The starting design was a 65-residue helical minibinder, set against the surface loops of a DUF2911 domain-containing protein from Bacteroidota. The structures and binding effects described here, however plausible, are only computed predictions.

Target sequence: MACNNTPQNEADHAAHQHQEPASGETNTAKPKSPRMQAMANIGATHIHIDYSAPSVRGRNIWNGLVAYDQVWVTGAHKATSVDFSTDVMINGETIPKGKYGFFTIPGEQEWVLILNKNHEQHLADDYDPALDVLRVTVQPQLLSENVEMLQYEVIPGMDKAGKIAVSWEKIKVELPVSGS

Starting design: MTLEEEVEKDFYRVLKEAKKLGYSTDQEIAIYVAKYFRKKGKKRYKKLRKLLKKKFPKLYEYLEY

The binder's second helix lay along one target loop, with Q27 against the target's R59 and N60, I31 against its G64, and R38 by its L65, A67 and Q70. From the third helix, K42 reached the target's Y127. At the binder's tail, E64 formed a salt bridge with the target's K32, and Y65 nestled among the target's L65, W72, A76 and L123.

The first mutant was R38Y/P57K. R38 had hydrogen-bonded to the backbone of the target's G64 and L65, while P57, in the fourth helix, had no lasting contact. Per the model, the pair probably impaired recognition of the target severely. The binder could not be placed reliably. A rigid tyrosine may be a poor stand-in for arginine's flexible reach, though losing the proline could also have mattered.

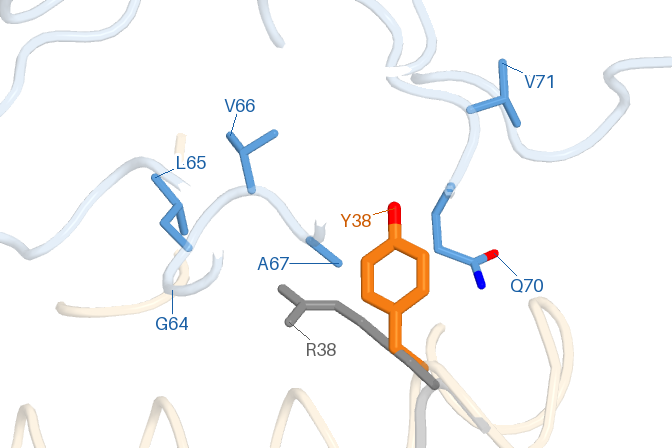
R38Y near the target's G64, L65, A67 and Q70, with the old side chain in gray, the new one in orange and target residues in blue. In every panel, a dashed line is a polar contact in that particular model; the text goes by what most predictions agree on, which may be fewer bonds.

K42N/L63V changed K42, which bonded to the backbone of the target's Y127, and L63, which only grazed the target's L65. The predicted verdict was a large improvement, and this became the running best. N42 bonded to the backbone of the target's D125, V63 still grazed L65, and the binder settled differently. Its R49 gained a salt bridge to the target's D125 and its E61 one to the target's R57, while E64 lost its own. The new charge pairs may explain the gain, but neither mutation can be credited alone.

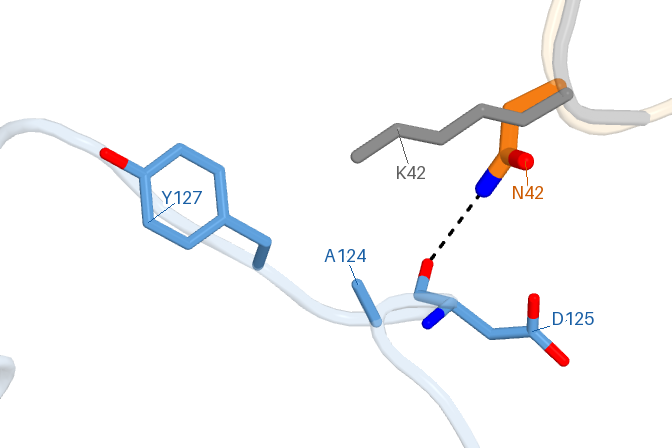
K42N beside the target's A124, D125 and Y127.

Q27D/E61Y replaced Q27, which lay against the target's R59 and N60, and E61, now salt-bridged to the target's K32 and R57. When we introduced both, the model showed much looser binding. D27 kept only a hydrogen bond to N60, and Y61 touched the two arginines without offering an opposite charge. The binder moved, and Y65 lost part of its packing. Removing an acid from this basic patch was a likely cost.

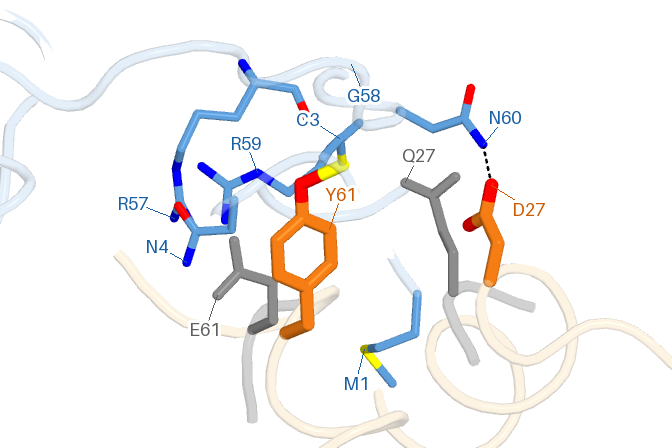
E61Y and Q27D with the target's R57, G58, R59 and N60.

R38M/N42K altered the residues bonded to the backbone of the target's L65 and D125, respectively. Benchmarked against the running best, it ranked far lower for predicted binding. M38 touched only the target's A67, and K42 returned to the target's Y127. A methionine side chain cannot donate arginine's hydrogen bond, which may have hurt, but this mutant also undid half of the earlier gain's two mutations.

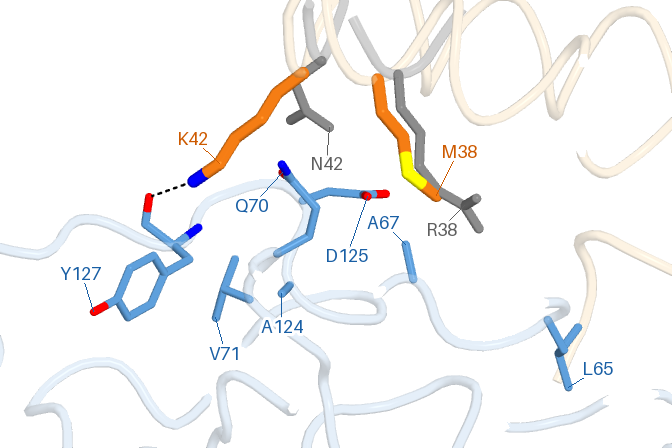
R38M and N42K with the target's L65, A67, Q70, D125 and Y127.

R38H/V63F again replaced the arginine by the target's L65, A67 and Q70, along with the valine that brushed L65. By the model's reckoning, it was a much weaker binder than the running best. H38 reached only A67, F63 found no stable partner, and the repositioned binder lost the salt bridge from E61 to the target's R57. Histidine was perhaps too short, or phenylalanine too bulky.

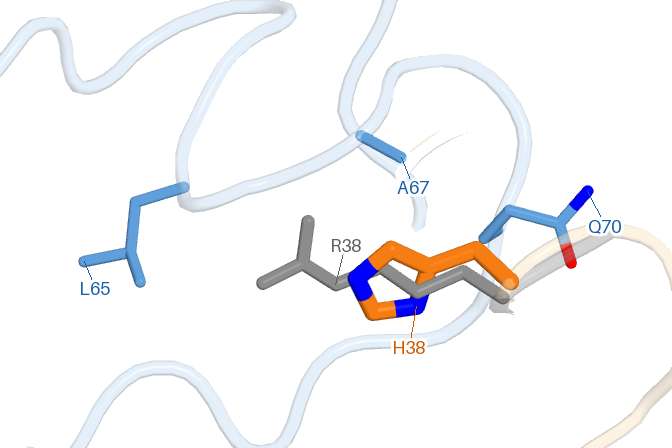
R38H near the target's L65, A67 and Q70, with the old binder overlaid on the new pose.

E61K/Y62F changed neighbors in the fourth helix: E61, paired with the target's K32 and R57, and Y62, which leaned on the target's R59. Carrying both, the binder was predicted to bind worse than the running best. F62 kept the R59 contact, but K61 lost the salt bridges. Although the binder's E64 took over pairing with R57, the charge reversal looked the likelier cause.

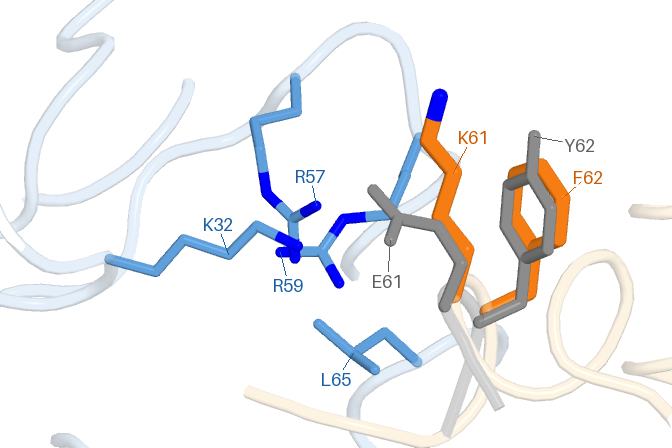
E61K and Y62F beside the target's K32, R57 and R59.

R49F/E64W put aromatic rings in place of R49, salt-bridged to the target's D125, and E64, whose backbone bonded to the target's R59. Per the model, recognition probably suffered badly. No dependable arrangement of the complex emerged. Phenylalanine cannot pair with an aspartate, and tryptophan may have crowded the tail.

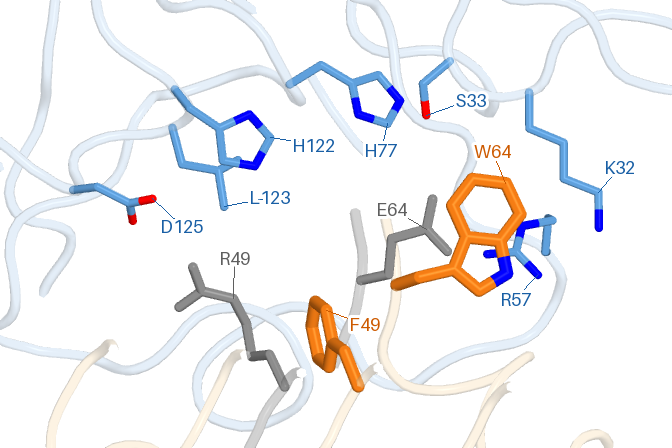
E64W and R49F near the target's K32, R57, H77 and D125.

Q27R/Y65Q changed Q27, beside the target's R59 and N60, and Y65, whose pocket on the target now included P54, V66 and V73 as well. The computed result was a major setback. Again the model could not settle on a placement. Glutamine probably filled this largely nonpolar pocket poorly, and R27 may have been repelled by the target's R59.

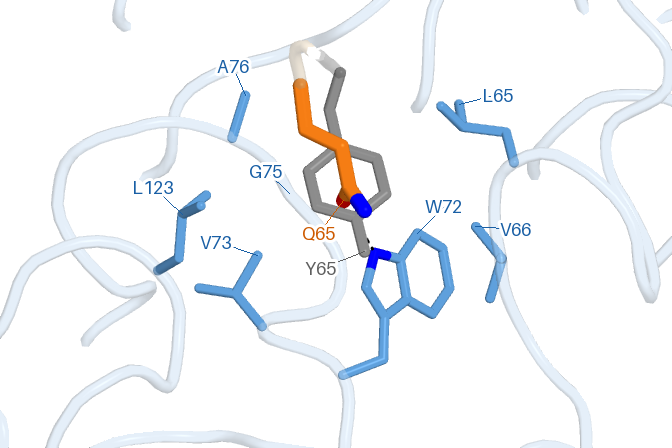
Y65Q among the target's L65, V66, W72, V73, A76 and L123.

N42R/Y62F replaced N42, bonded to the backbone of the target's D125, and Y62, resting on the target's R59. With these introduced, we saw tighter predicted binding, and the mutant became the running best. R42 bonded to the backbone of the target's Y127, while F62 stayed on R59, apparently with no need for a hydroxyl. Lysine at 42 had made the same Y127 bond, so that contact alone does not explain the gain.

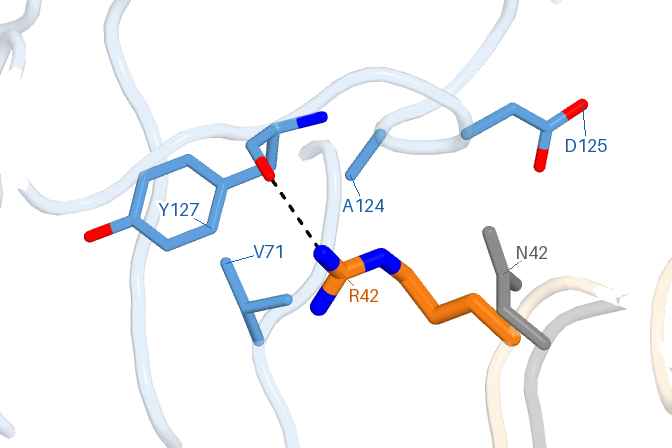
N42R beside the target's V71, A124, D125 and Y127.

F56H/Y65P changed F56, a loop residue with no regular target contact, and the pocket-filling Y65. Against the new running best, it ranked far lower for modelled binding. H56 stayed off the target. P65 still touched the target's P54, L65 and A76 but lost V66, W72, V73 and L123, suggesting that proline's small ring left much of the pocket empty.

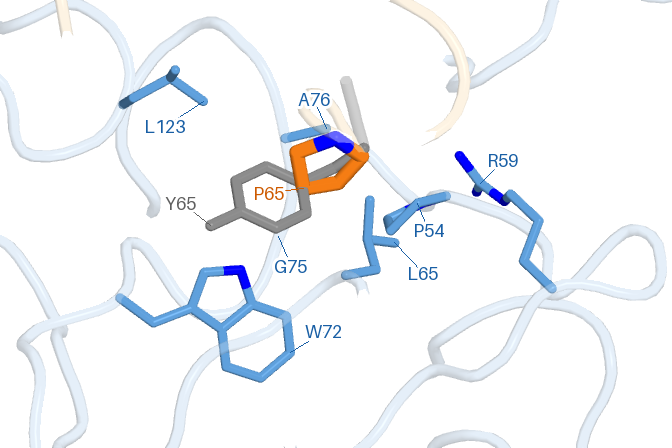
Y65P among the target's P54, R59, L65, W72, A76 and L123.

E61K/Y65N altered both the acid paired with the target's K32 and R57 and the tyrosine in the pocket. The model reckoned it a far weaker binder than the running best. Its position on the target was uncertain. Plausibly, a reversed charge and a small polar residue had undermined two neighboring anchors at once.

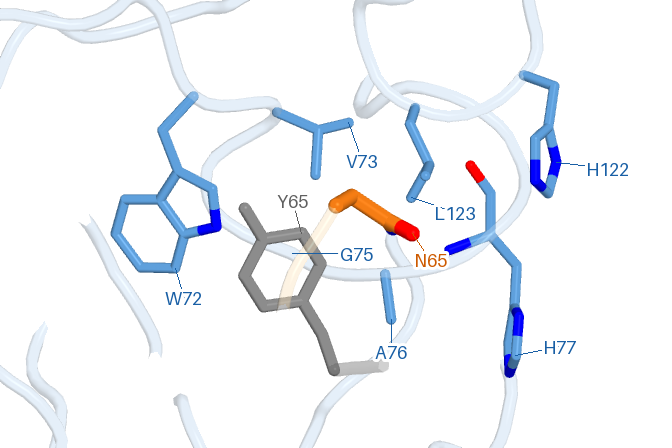
Y65N near the target's W72, V73, A76 and L123, with the mutant overlaid on the earlier design's pose.

K46H/R49K changed two third-helix residues by the target's D125, which K46 skimmed and R49 held in a salt bridge. Carrying them, the binder was expected to bind much worse than the running best. H46 still only skimmed D125, and K49 made no persistent contact. Keeping the positive charge was not enough here, perhaps because lysine lacks arginine's reach and forked hydrogen-bonding tip.

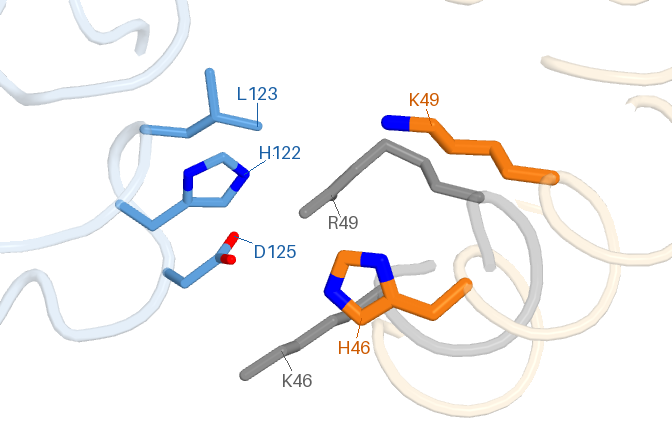
R49K and K46H near the target's H122, L123 and D125.

R42N/K54E replaced R42, bonded to the backbone of the target's Y127, and K54, a third-helix residue clear of the target. Per the model, this probably impaired recognition. N42 went back to the backbone of the target's D125, and E54 made no contact. The result hinted that arginine suited position 42 better than asparagine, though K54E might have contributed.

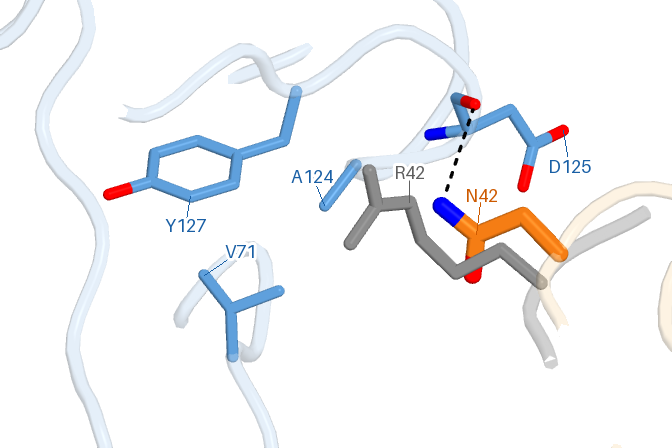
R42N beside the target's V71, A124, D125 and Y127.

Y45F/K54E changed two third-helix residues, neither in steady touch with the target. In summary, the prediction was a neutral change, and the running best stood. Both new side chains stayed out of the interface. Since K54E seemed harmless here, R42N probably caused the previous mutant's loss.

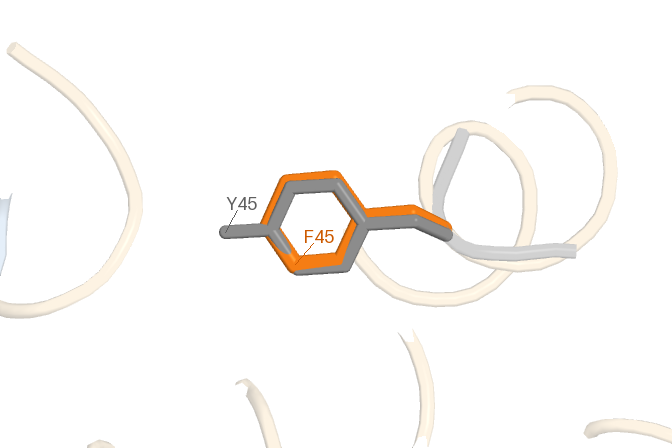
Y45F, with no target residue close enough to be drawn.

F62E/Y65F swapped the ring resting on the target's R59 for an acid and removed the pocket tyrosine's hydroxyl. When we introduced the pair, predicted binding became much looser. E62 formed salt bridges with the target's K32 and R57, but the binder shifted, pulling Q27 off the target's N60 and I31 off its G64. F65 touched the target's W168 but lost W72, V73 and L123. Either mutation could have driven the move, and the new salt bridges did not make up for it.

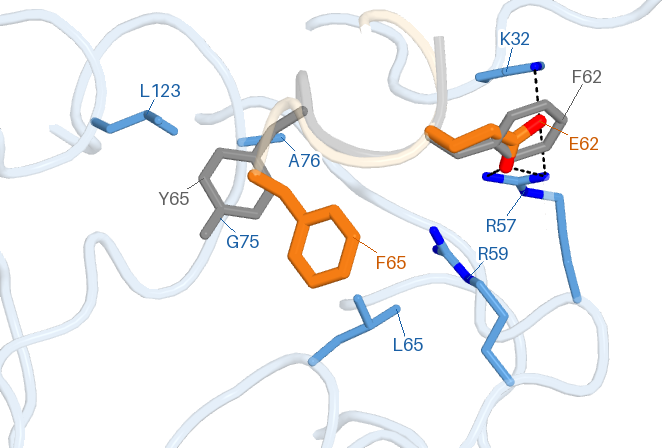
Y65F and F62E near the target's K32, R57, R59, L65 and A76, with the old binder overlaid on the new pose.

E61R/Y65L again changed the partner of the target's K32 and R57 together with the pocket residue. Benchmarked against the running best, it placed far lower for computed binding. R61 bonded to R57's backbone but brought two positive charges close together. L65 of the binder lost the target's V66, W72, V73 and L123. Repulsion and an underfilled pocket probably both contributed.

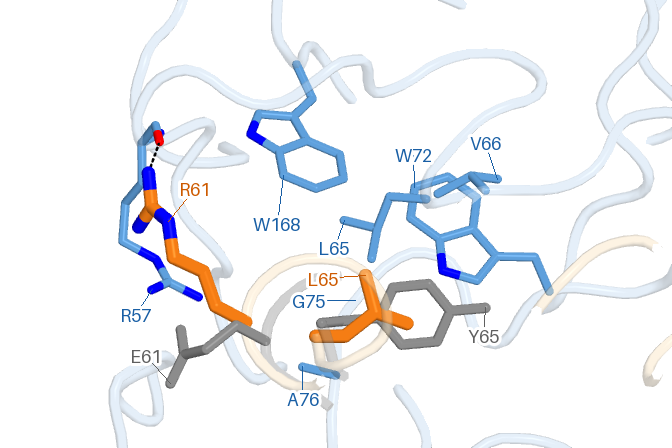
Y65L and E61R with the target's R57, L65, V66, W72, A76 and W168.

K46V/Y65I replaced the lysine at the fringe of the target's D125 and, once more, the pocket tyrosine. By the model's reckoning, this was a much weaker binder than the running best. V46 rested against D125. I65 touched the target's L65, W72, A76 and W168, but lost the rest of the pocket and the backbone bonds to the target's S33 and R59. A nonpolar side chain alone did not seem sufficient.

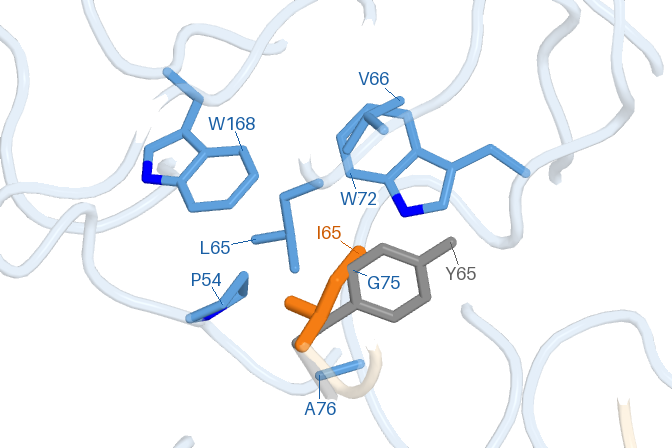
Y65I among the target's P54, L65, V66, W72, A76 and W168.

Q27Y/R42M changed Q27, against the target's R59 and N60, and R42, bonded to the target's Y127. Carrying both, the binder was modelled as binding far worse than the running best. Y27 kept the glutamine's contacts, while M42 lay against the target's D125 without a hydrogen bond. The binder's E61 and E64 also lost their backbone bonds to the target's R59. Losing the donor at 42 may have mattered, though the larger Y27 could have disturbed the fit.

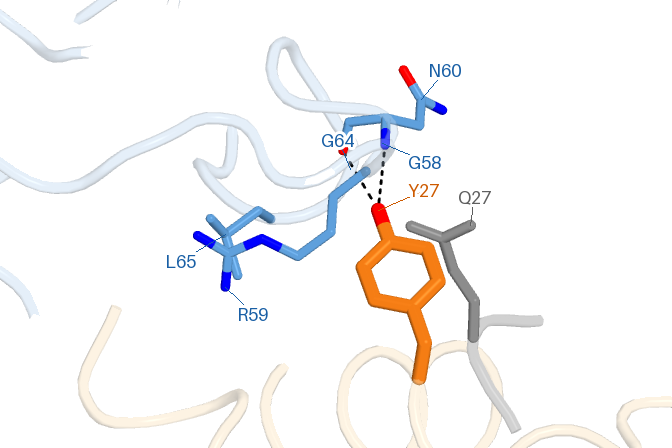
Q27Y beside the target's G58, R59, N60, G64 and L65.

The best design overall came from K42N/L63V followed by N42R/Y62F, a net change of K42R/Y62F/L63V. It was predicted to bind far better than the start, with a confidently modelled interface.

Final design: MTLEEEVEKDFYRVLKEAKKLGYSTDQEIAIYVAKYFRKKGRKRYKKLRKLLKKKFPKLYEFVEY

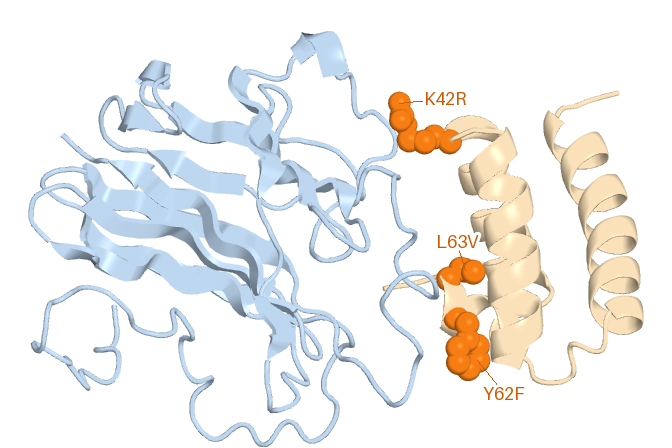
The final complex, with the target in pale blue, the binder in pale orange and the side chains that differ from the start as orange spheres.

What the predictions favor against this target is an aromatic anchor supported by well-placed charges, although mutations always came in pairs, so each preference is an inference. They favor tyrosine at binder position 65, filling the pocket around the target's L65, W72, A76 and L123. Every mutant that replaced it, even with phenylalanine, fared much worse. They also favor glutamate at 61 facing the target's K32 and R57, and an aromatic ring at 62 against its R59.

Elsewhere, the predictions favor arginine at 49 to pair with the target's D125, and at 38 and 42 to bond to the backbone of the target's L65 and Y127. Q27 and I31 held the second helix against the target's N60 and G64, and the small valine at 63 was part of the largest gain. The changes to avoid are a positive charge at 61, a smaller residue at 65, and substitutes for those arginines that lack their reach or hydrogen bonding.